User: A phenylalanine on a helix, with another a turn away, marks a greasy patch on the phage-derived Gp49-like protein from Bacteroidota. That is the target, and the binder is a nanobody.

Target sequence: MKREIIAYKGYFKEFFENLDAGTQDKILYVLMLLQTQDRIPLKFMRLIEEGLYELRIEYQSNIYRIFFCFDEGRIVILFNGFQKKTEKHQRKKLIKQRY

Starting nanobody: QVQLVESGGGLVQAGGSLTLSCVASGRLNSNFTMGWFRQAPGKEREFVAAIILSLGVTNYADSVKGRFTISRDDAKNTVYLQMNSLKPEETAVYYCAARNNILRLRRPSEADYWGQGTQVTVSS

Predicted structure:
């Protein structure tokens, strides 16, 4: 294991538990890769701004966005964007959940 | 190198409540999934509930949804199963189990560690 993952408050849980089982399994698999791989494939991850990263997961023509930061070598999941057609809505949710 | 110890089993009347505890020791970290299975006499071990520790994500067997709640106490390396509105058919040995990753724990074959089990008896 290369990295510990934790979730900030209950935001990830609330988002995750509203998804179908296949989508849930895909997200967990990608998170497991973040935990175990020396290097995370760039297709899953990008820097949004200093200290803030986006994990992008494509499944069945949907895009799921999970925002996280690093804290003492740990991945801290801050909140999750749902597949929305508008980037503005997801940005508003990001700002609202910033800790 | 993880050890799981269950407690809280016992005799309870139908409709009653019981809380099971599972204390984990050894090289446990937040990247485990922990859960509960149960085995009635003459039956196979079946899934009850699980929690992905680091994410707080829970999953339940359909037969217990709304009546059972799995939770954790991060300070004590302990996972709880609150069982409400118990039925006689839920009489079984309840086992704590752990999977050494954040993938779901739904089948006995997915568990890397097992506790010794605790007897729950629900009388009618």
């Amino acid at each position: 294991m290369k990295r510990e993952i934790i979730a900030y408050k209950g935001y990830f849980k609330e988002f995750f538990e509203n998804l179908d089982a296949g989508t849930q399994d895909k997200i967990l698999y990608v998170l497991m890769l973040l935990q175990t791989q020396d290097r995370i494939p760039l297709k899953f991850m990008r820097l949004i701004e200093e200290g803030l990263y986006e994990l992008r997961i494509e499944y069945q023509s949907n895009i799921y966005r999970i925002f996280f930061c690093f804290d003492e070598g740990r991945i801290v999941i801050l909140f999750n964007g749902f597949q929305k057609k508008t980037e503005k809505h997801q940005r508003k949710k990001l700002i609202k959940q910033r800790y | 190198q993880v050890q799981l110890v269950e407690s809280g089993g016992g005799l309870v009347q139908a409709g009653g409540s019981l809380t099971l505890s599972c204390v984990a020791s050894g090289r446990l970290n937040s990247n485990f999934t922990m859960g509960w299975f149960r085995q009635a006499p003459g039956k196979e071990r079946e899934f009850v509930a699980a929690i992905i520790l680091s994410l707080g994500v829970t999953n339940y067997a359909d037969s217990v949804k709304g009546r059972f709640t799995i939770s954790r106490d991060d300070a004590k390396n302990t996972v709880y199963l609150q069982m409400n509105s118990l039925k006689p058919e839920e009489t079984a040995v309840y086992y704590c189990a752990a999977r050494n990753n954040i993938l779901r724990l739904r089948r006995p074959s997915e568990a890397d560690y097992w506790g010794q089990g605790t007897q729950v008896t629900v009388s009618s």

How do they meet?

Reply: All structures and binding effects here are computed, not measured. Numbering runs sequentially along each chain rather than by an antibody scheme.

The binder's CDR2 lies against the target's Phe12 and Phe16 and hydrogen-bonds to the strand holding Ile5 and Ala7. CDR3 covers the target helix from Gln24 to Gln35, while Asn31 in CDR1 reaches the target's N-terminus and Gln35.

User: What do Leu55Tyr and Ile102Tyr do together?

Reply: They are predicted to weaken binding. In CDR2, Tyr55 adds the target's Ile5, Leu28 and Leu31 to leucine's contact with Phe12. In CDR3, Tyr102 trades Leu31 and Met32 for Met1 and a hydrogen bond to Ile5's backbone, while the binder's Asn31 loses its bonds to Ile5 and Gln35. The rings may crowd the site, but neither can be blamed alone.

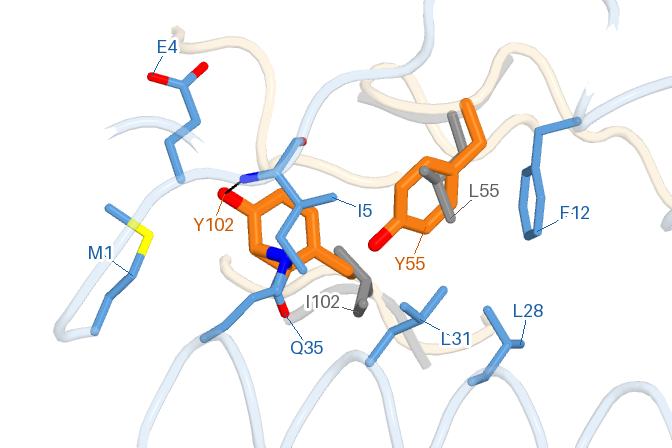
Leu55Tyr and Ile102Tyr near the target's Ile5, Phe12 and Gln35, with old side chains gray, new ones orange and target residues blue. Dashes in these pictures mark polar contacts in a single prediction; a bond that most other predictions lack is treated as absent in the text.

User: What about Val57Trp in CDR2?

Reply: Computed binding hardly moves. Tryptophan keeps valine's contact with the target's Phe16 and adds Lys13, so there seems to be room for bulk but little reward. The starting design stays.

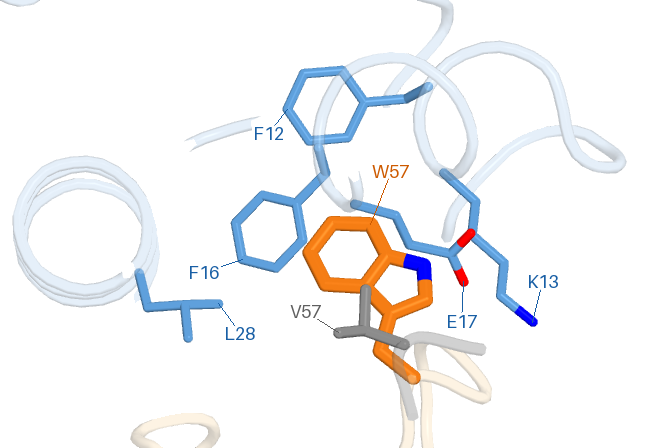
Val57Trp beside the target's Lys13 and Phe16.

User: And Ile52Val, in the same loop?

Reply: The modelled interaction gets stronger, making this the best design so far. Isoleucine rests on the target's Leu28, whereas valine has no lasting contact. However, the binder's Leu55 now reaches Ile6, Val57 reaches Lys13, and Asn101 reaches Met32. Removing a methyl group may let the loops settle closer.

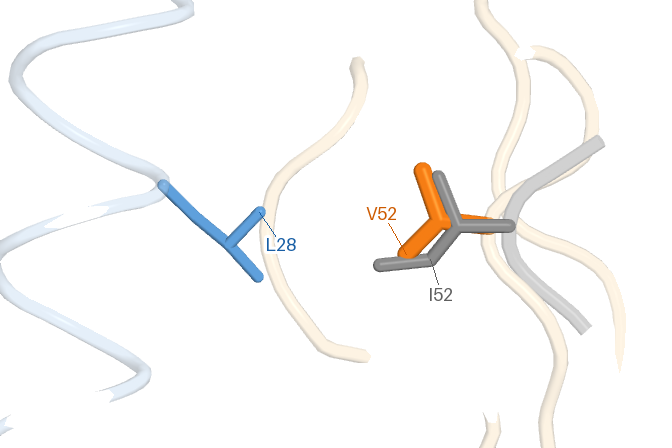
Ile52Val near the target's Leu28.

User: Keeping Val52, how do Ser30Asp and Asn31Ser in CDR1 fare?

Reply: Predicted binding is about the same, so neither is kept. Asp30 lacks serine's hydrogen bond to the target's Glu4, a fellow acid. Ser31 still bonds to Gln35 but gives up asparagine's packing there and on Met1. These contacts appear dispensable.

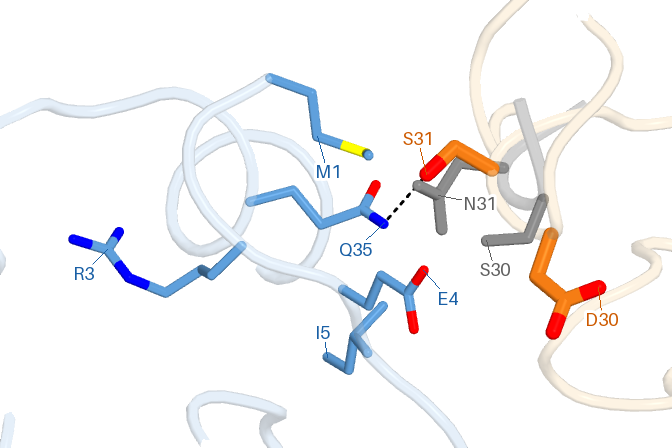
Ser30Asp and Asn31Ser near the target's Met1, Glu4 and Gln35.

User: What happens with Ser54Ala in CDR2?

Reply: Computed binding goes down. Serine hydrogen-bonds to the backbone of the target's Ile5, while alanine, lacking a hydroxyl, only grazes Ile5 and Ala7. The binder's Leu55 also leaves Ile6, suggesting that serine helps seat the loop on the strand.

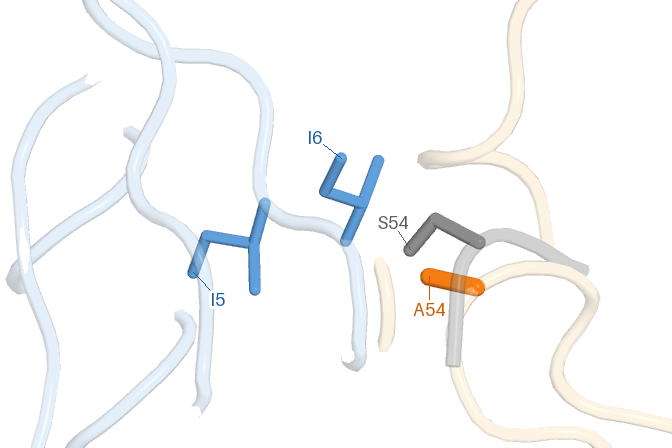
Ser54Ala beside the target's Ile5 and Ile6.

User: How about Leu103His in CDR3?

Reply: That is predicted to impair binding. Leucine lies across the target's Leu28, Tyr29 and Met32, and histidine no longer reaches Leu28. A flat, polar ring probably suits this greasy helix face less well.

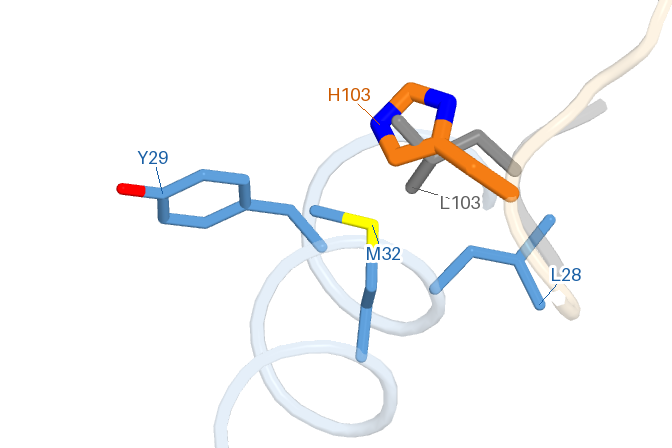
Leu103His against the target's Leu28, Tyr29 and Met32.

User: Does Asn29Thr in CDR1 matter?

Reply: The modelled interaction holds steady. Asparagine just brushes the target's Met1 and threonine just brushes Glu4, as befits a position on the fringe.

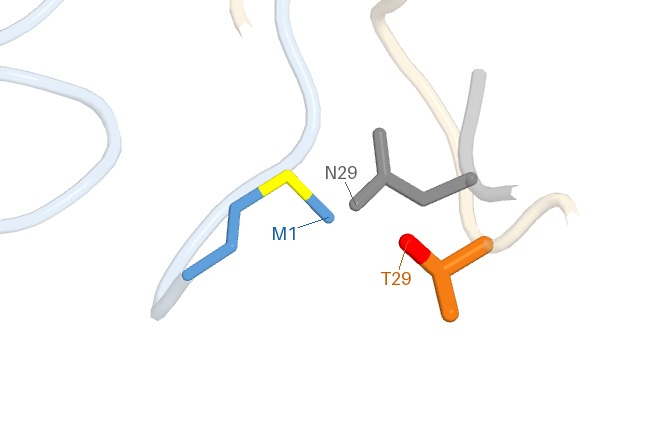
Asn29Thr near the target's Met1.

User: And Asn31Met?

Reply: Computed binding stays level. Methionine lies against the target's Met1 and Gln35 as asparagine does, but loses the hydrogen bond to Gln35. That bond seems to add little.

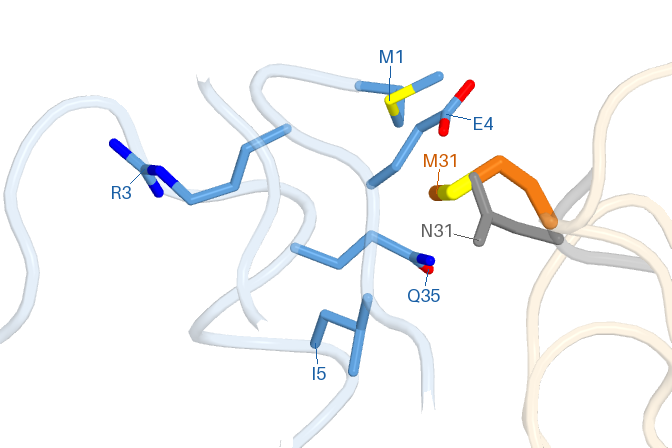
Asn31Met beside the target's Met1 and Gln35.

User: What if Val57Thr is paired with Arg104Gln in CDR3?

Reply: Predicted binding barely changes, and the pair is set aside. Threonine, shaped like valine, keeps the target's Phe12, Lys13 and Phe16. Gln104 stays on Leu28 and bonds to Gln24, but loses arginine's contact with Ala21 and salt bridge to Asp25. The binder's Arg106 takes over that bridge, perhaps compensating.

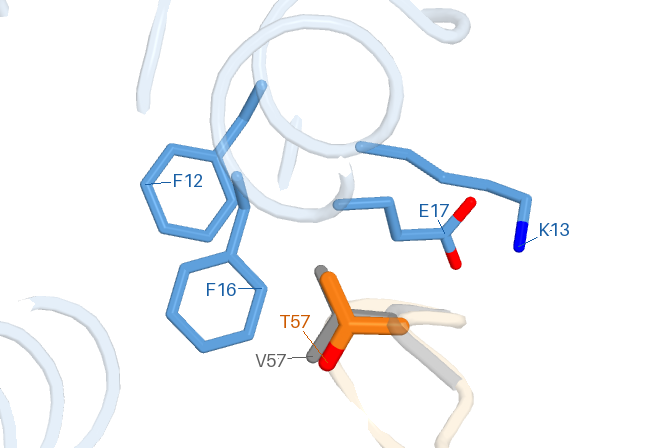
Val57Thr against the target's Phe12, Lys13 and Phe16.

User: What does Leu55Asp do?

Reply: The modelled interaction gets far weaker. Leucine nestles among the target's Ile5, Ile6 and Phe12, whereas the aspartate candidate cannot be placed reliably, so its contacts are unknown. Burying a charge among hydrophobic side chains is costly, which is the likely cause.

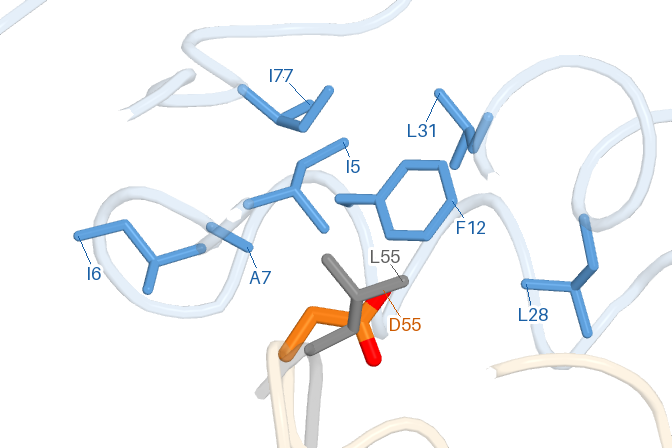
Leu55Asp laid onto the earlier design's pose, near the target's Ile5, Ile6 and Phe12.

User: How about Gly56Asp in CDR2 with Asn101Thr in CDR3?

Reply: Together they are predicted to strengthen binding, and both join Val52 in the best design so far. Asp56 keeps glycine's backbone hydrogen bond to the target's Lys13, while Thr101 only skims Met32, where asparagine packs. An acid near lysine could be favorable, but no salt bridge appears. The contacts don't explain the gain, and neither change can claim it alone.

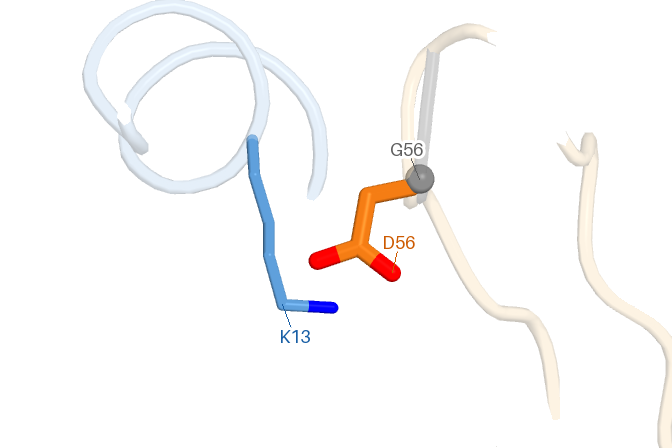
Gly56Asp beside the target's Lys13.

User: On that design, what do Met34Leu in CDR1 and Ser54Ala do?

Reply: Computed binding goes down. Binder position 34 has no regular target contact with either residue. Ala54 packs on the target's Ile5 and makes a backbone bond with Ala7, but serine's bond to Ile5 is gone. Along CDR2, Leu55 loses Ile6, Val57 loses Phe12, and Thr58 loses its side-chain bond to Glu17.

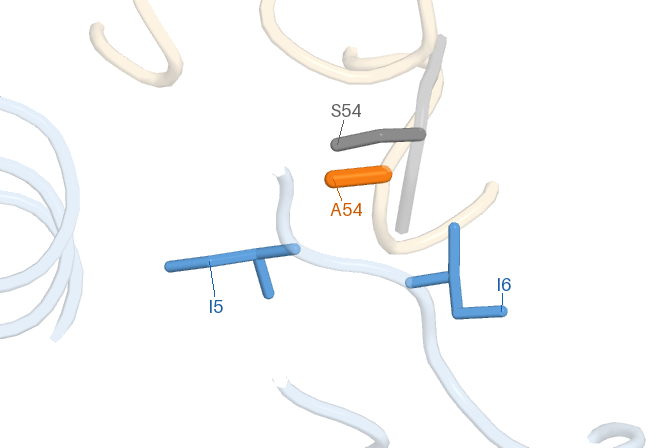
Ser54Ala near the target's Ile5 and Ile6.

User: And Ser54Ala alone on the same design?

Reply: Again the modelled interaction gets weaker. The same CDR2 contacts are lost, despite new bonds from the binder's Ser30 to the target's Glu4 and Ile5. The alanine is therefore enough to cause a predicted drop without Met34Leu.

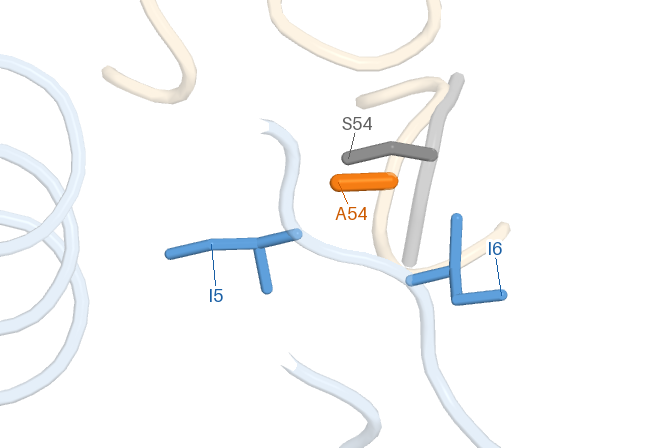
Ser54Ala alongside the target's Ile5 and Ile6.

User: What about Thr58Gly in CDR2?

Reply: Computed binding is essentially unchanged, and threonine stays. It bonds to the target's Glu17 through both backbone and side chain, and glycine retains the backbone bond. The hydroxyl looks optional here.

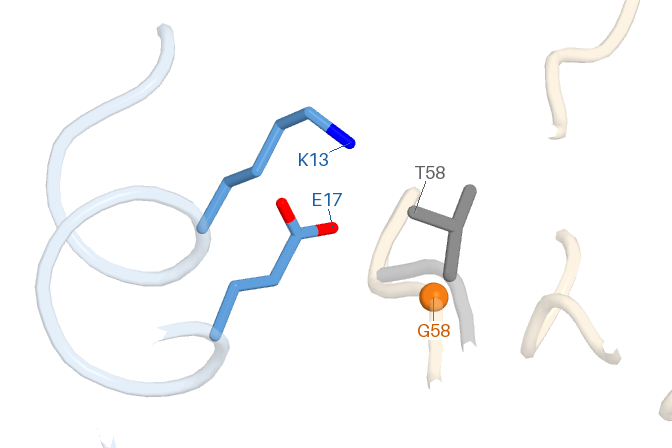
Thr58Gly near the target's Lys13 and Glu17.

User: What comes of Asn29Asp with Ser54Ala?

Reply: Predicted binding stays about level, so neither is adopted. Ala54 again swaps the bond to the target's Ile5 for packing, and Leu55 leaves Ile6. Neither residue at binder position 29 holds the target, though Asn31 shifts from Met1 to Lys2. Asp29 may offset the alanine's cost, but the contacts don't show how.

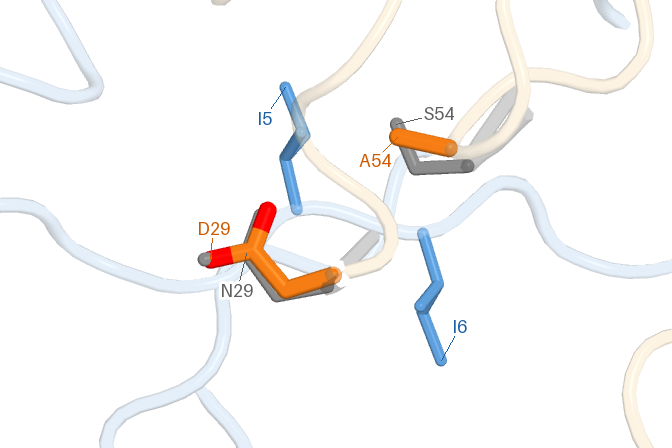
Asn29Asp and Ser54Ala, with the target's Ile5 and Ile6.

User: And Arg104Gly?

Reply: Computed binding goes up, giving a new best design so far. Arg104 lies on the target's Ala21 and Leu28 and pairs with Asp25, while glycine only grazes Leu28. The binder's Arg106 steps in, contacting Ala21, bonding to Gln24 and bridging to Asp25, although Leu103 leaves Leu28. Arg106 also takes the bridge in the Gln104 candidate, without a gain, so glycine's smallness or flexibility may be what helps.

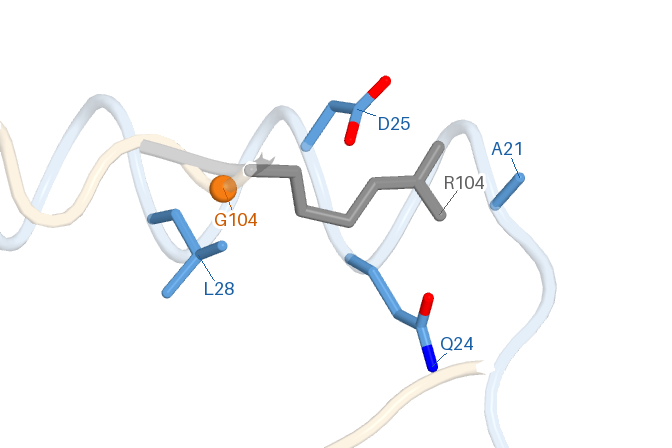
Arg104Gly near the target's Ala21, Gln24, Asp25 and Leu28.

User: With Gly104 in place, what does Ser54Lys do?

Reply: It is predicted to weaken binding. Lysine forms a salt bridge with the target's Glu4 and leans on Ile5, but serine's bond to that backbone disappears, and Leu55 again loses Ile6. The charge pair apparently cannot replace a short link to the strand.

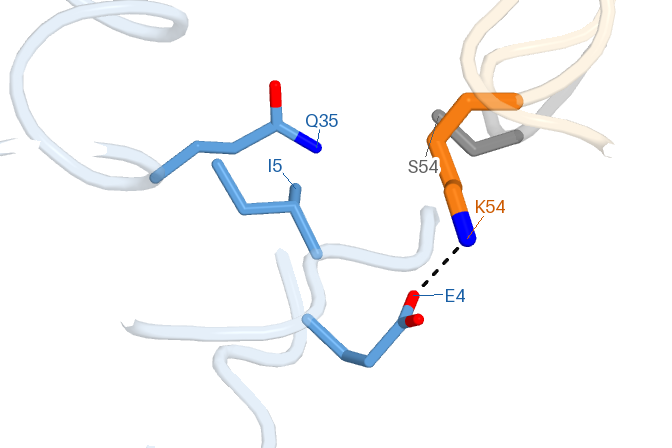
Ser54Lys near the target's Glu4 and Ile5.

User: How does Leu103Phe fare?

Reply: The modelled interaction gets weaker. Phenylalanine keeps leucine's contacts with the target's Tyr29 and Met32 and adds Leu28, so touching more is not enough. Taken with histidine, this suggests that rings fit here less well than leucine.

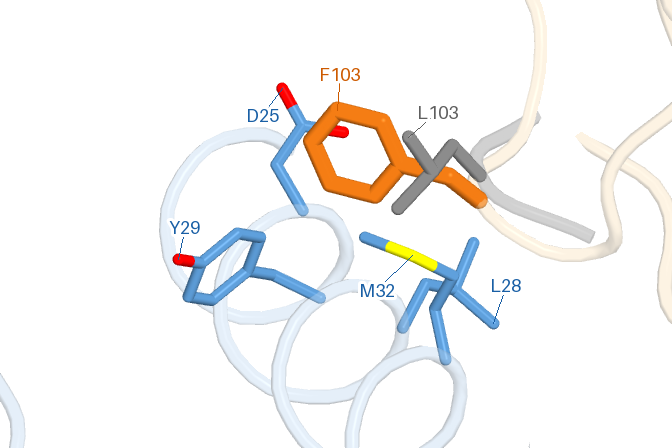
Leu103Phe against the target's Leu28, Tyr29 and Met32.

User: Which design comes out best overall?

Reply: The one carrying Ile52Val, Gly56Asp, Asn101Thr and Arg104Gly. Its predicted binding is far stronger than the starting design's, and its interface is modelled with confidence.

Final nanobody: QVQLVESGGGLVQAGGSLTLSCVASGRLNSNFTMGWFRQAPGKEREFVAAIVLSLDVTNYADSVKGRFTISRDDAKNTVYLQMNSLKPEETAVYYCAARNTILGLRRPSEADYWGQGTQVTVSS

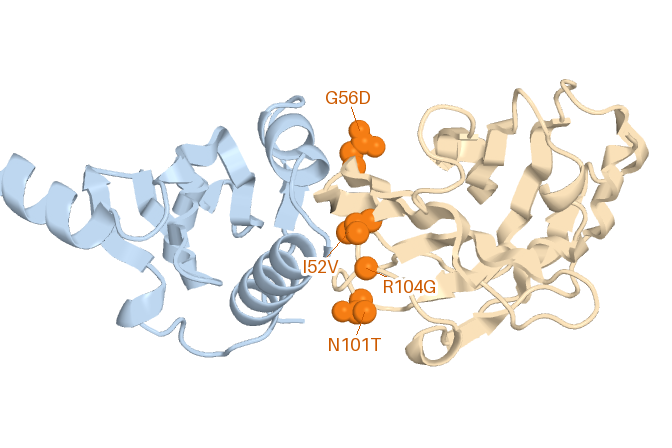
The whole final complex, with the target pale blue, the binder pale orange and side chains that differ from the start as orange spheres.

User: So what does this target want from a binder?

Reply: The predictions favor a CDR2 seated on the target's strand and phenylalanines, with a small hydrogen-bonding serine at 54 for Ile5's backbone and a hydrophobic leucine at 55 for Ile6 and Phe12. Position 57 covers Phe12, Lys13 and Phe16 and accepts varied side chains, while the backbone at 56 and 58 bonds to Lys13 and Glu17.

In CDR3, they favor aliphatic Ile102 and Leu103 on the target helix around Met32, and positively charged Arg106 facing Asp25. Smaller residues do well at binder positions 52 and 104, Asp56 and Thr101 are supported only as a pair, and CDR1 positions 29 to 31 look tolerant.

They argue against an acid at 55 above all, and also against alanine or lysine at 54, rings at 103, and tyrosines at 55 and 102 together.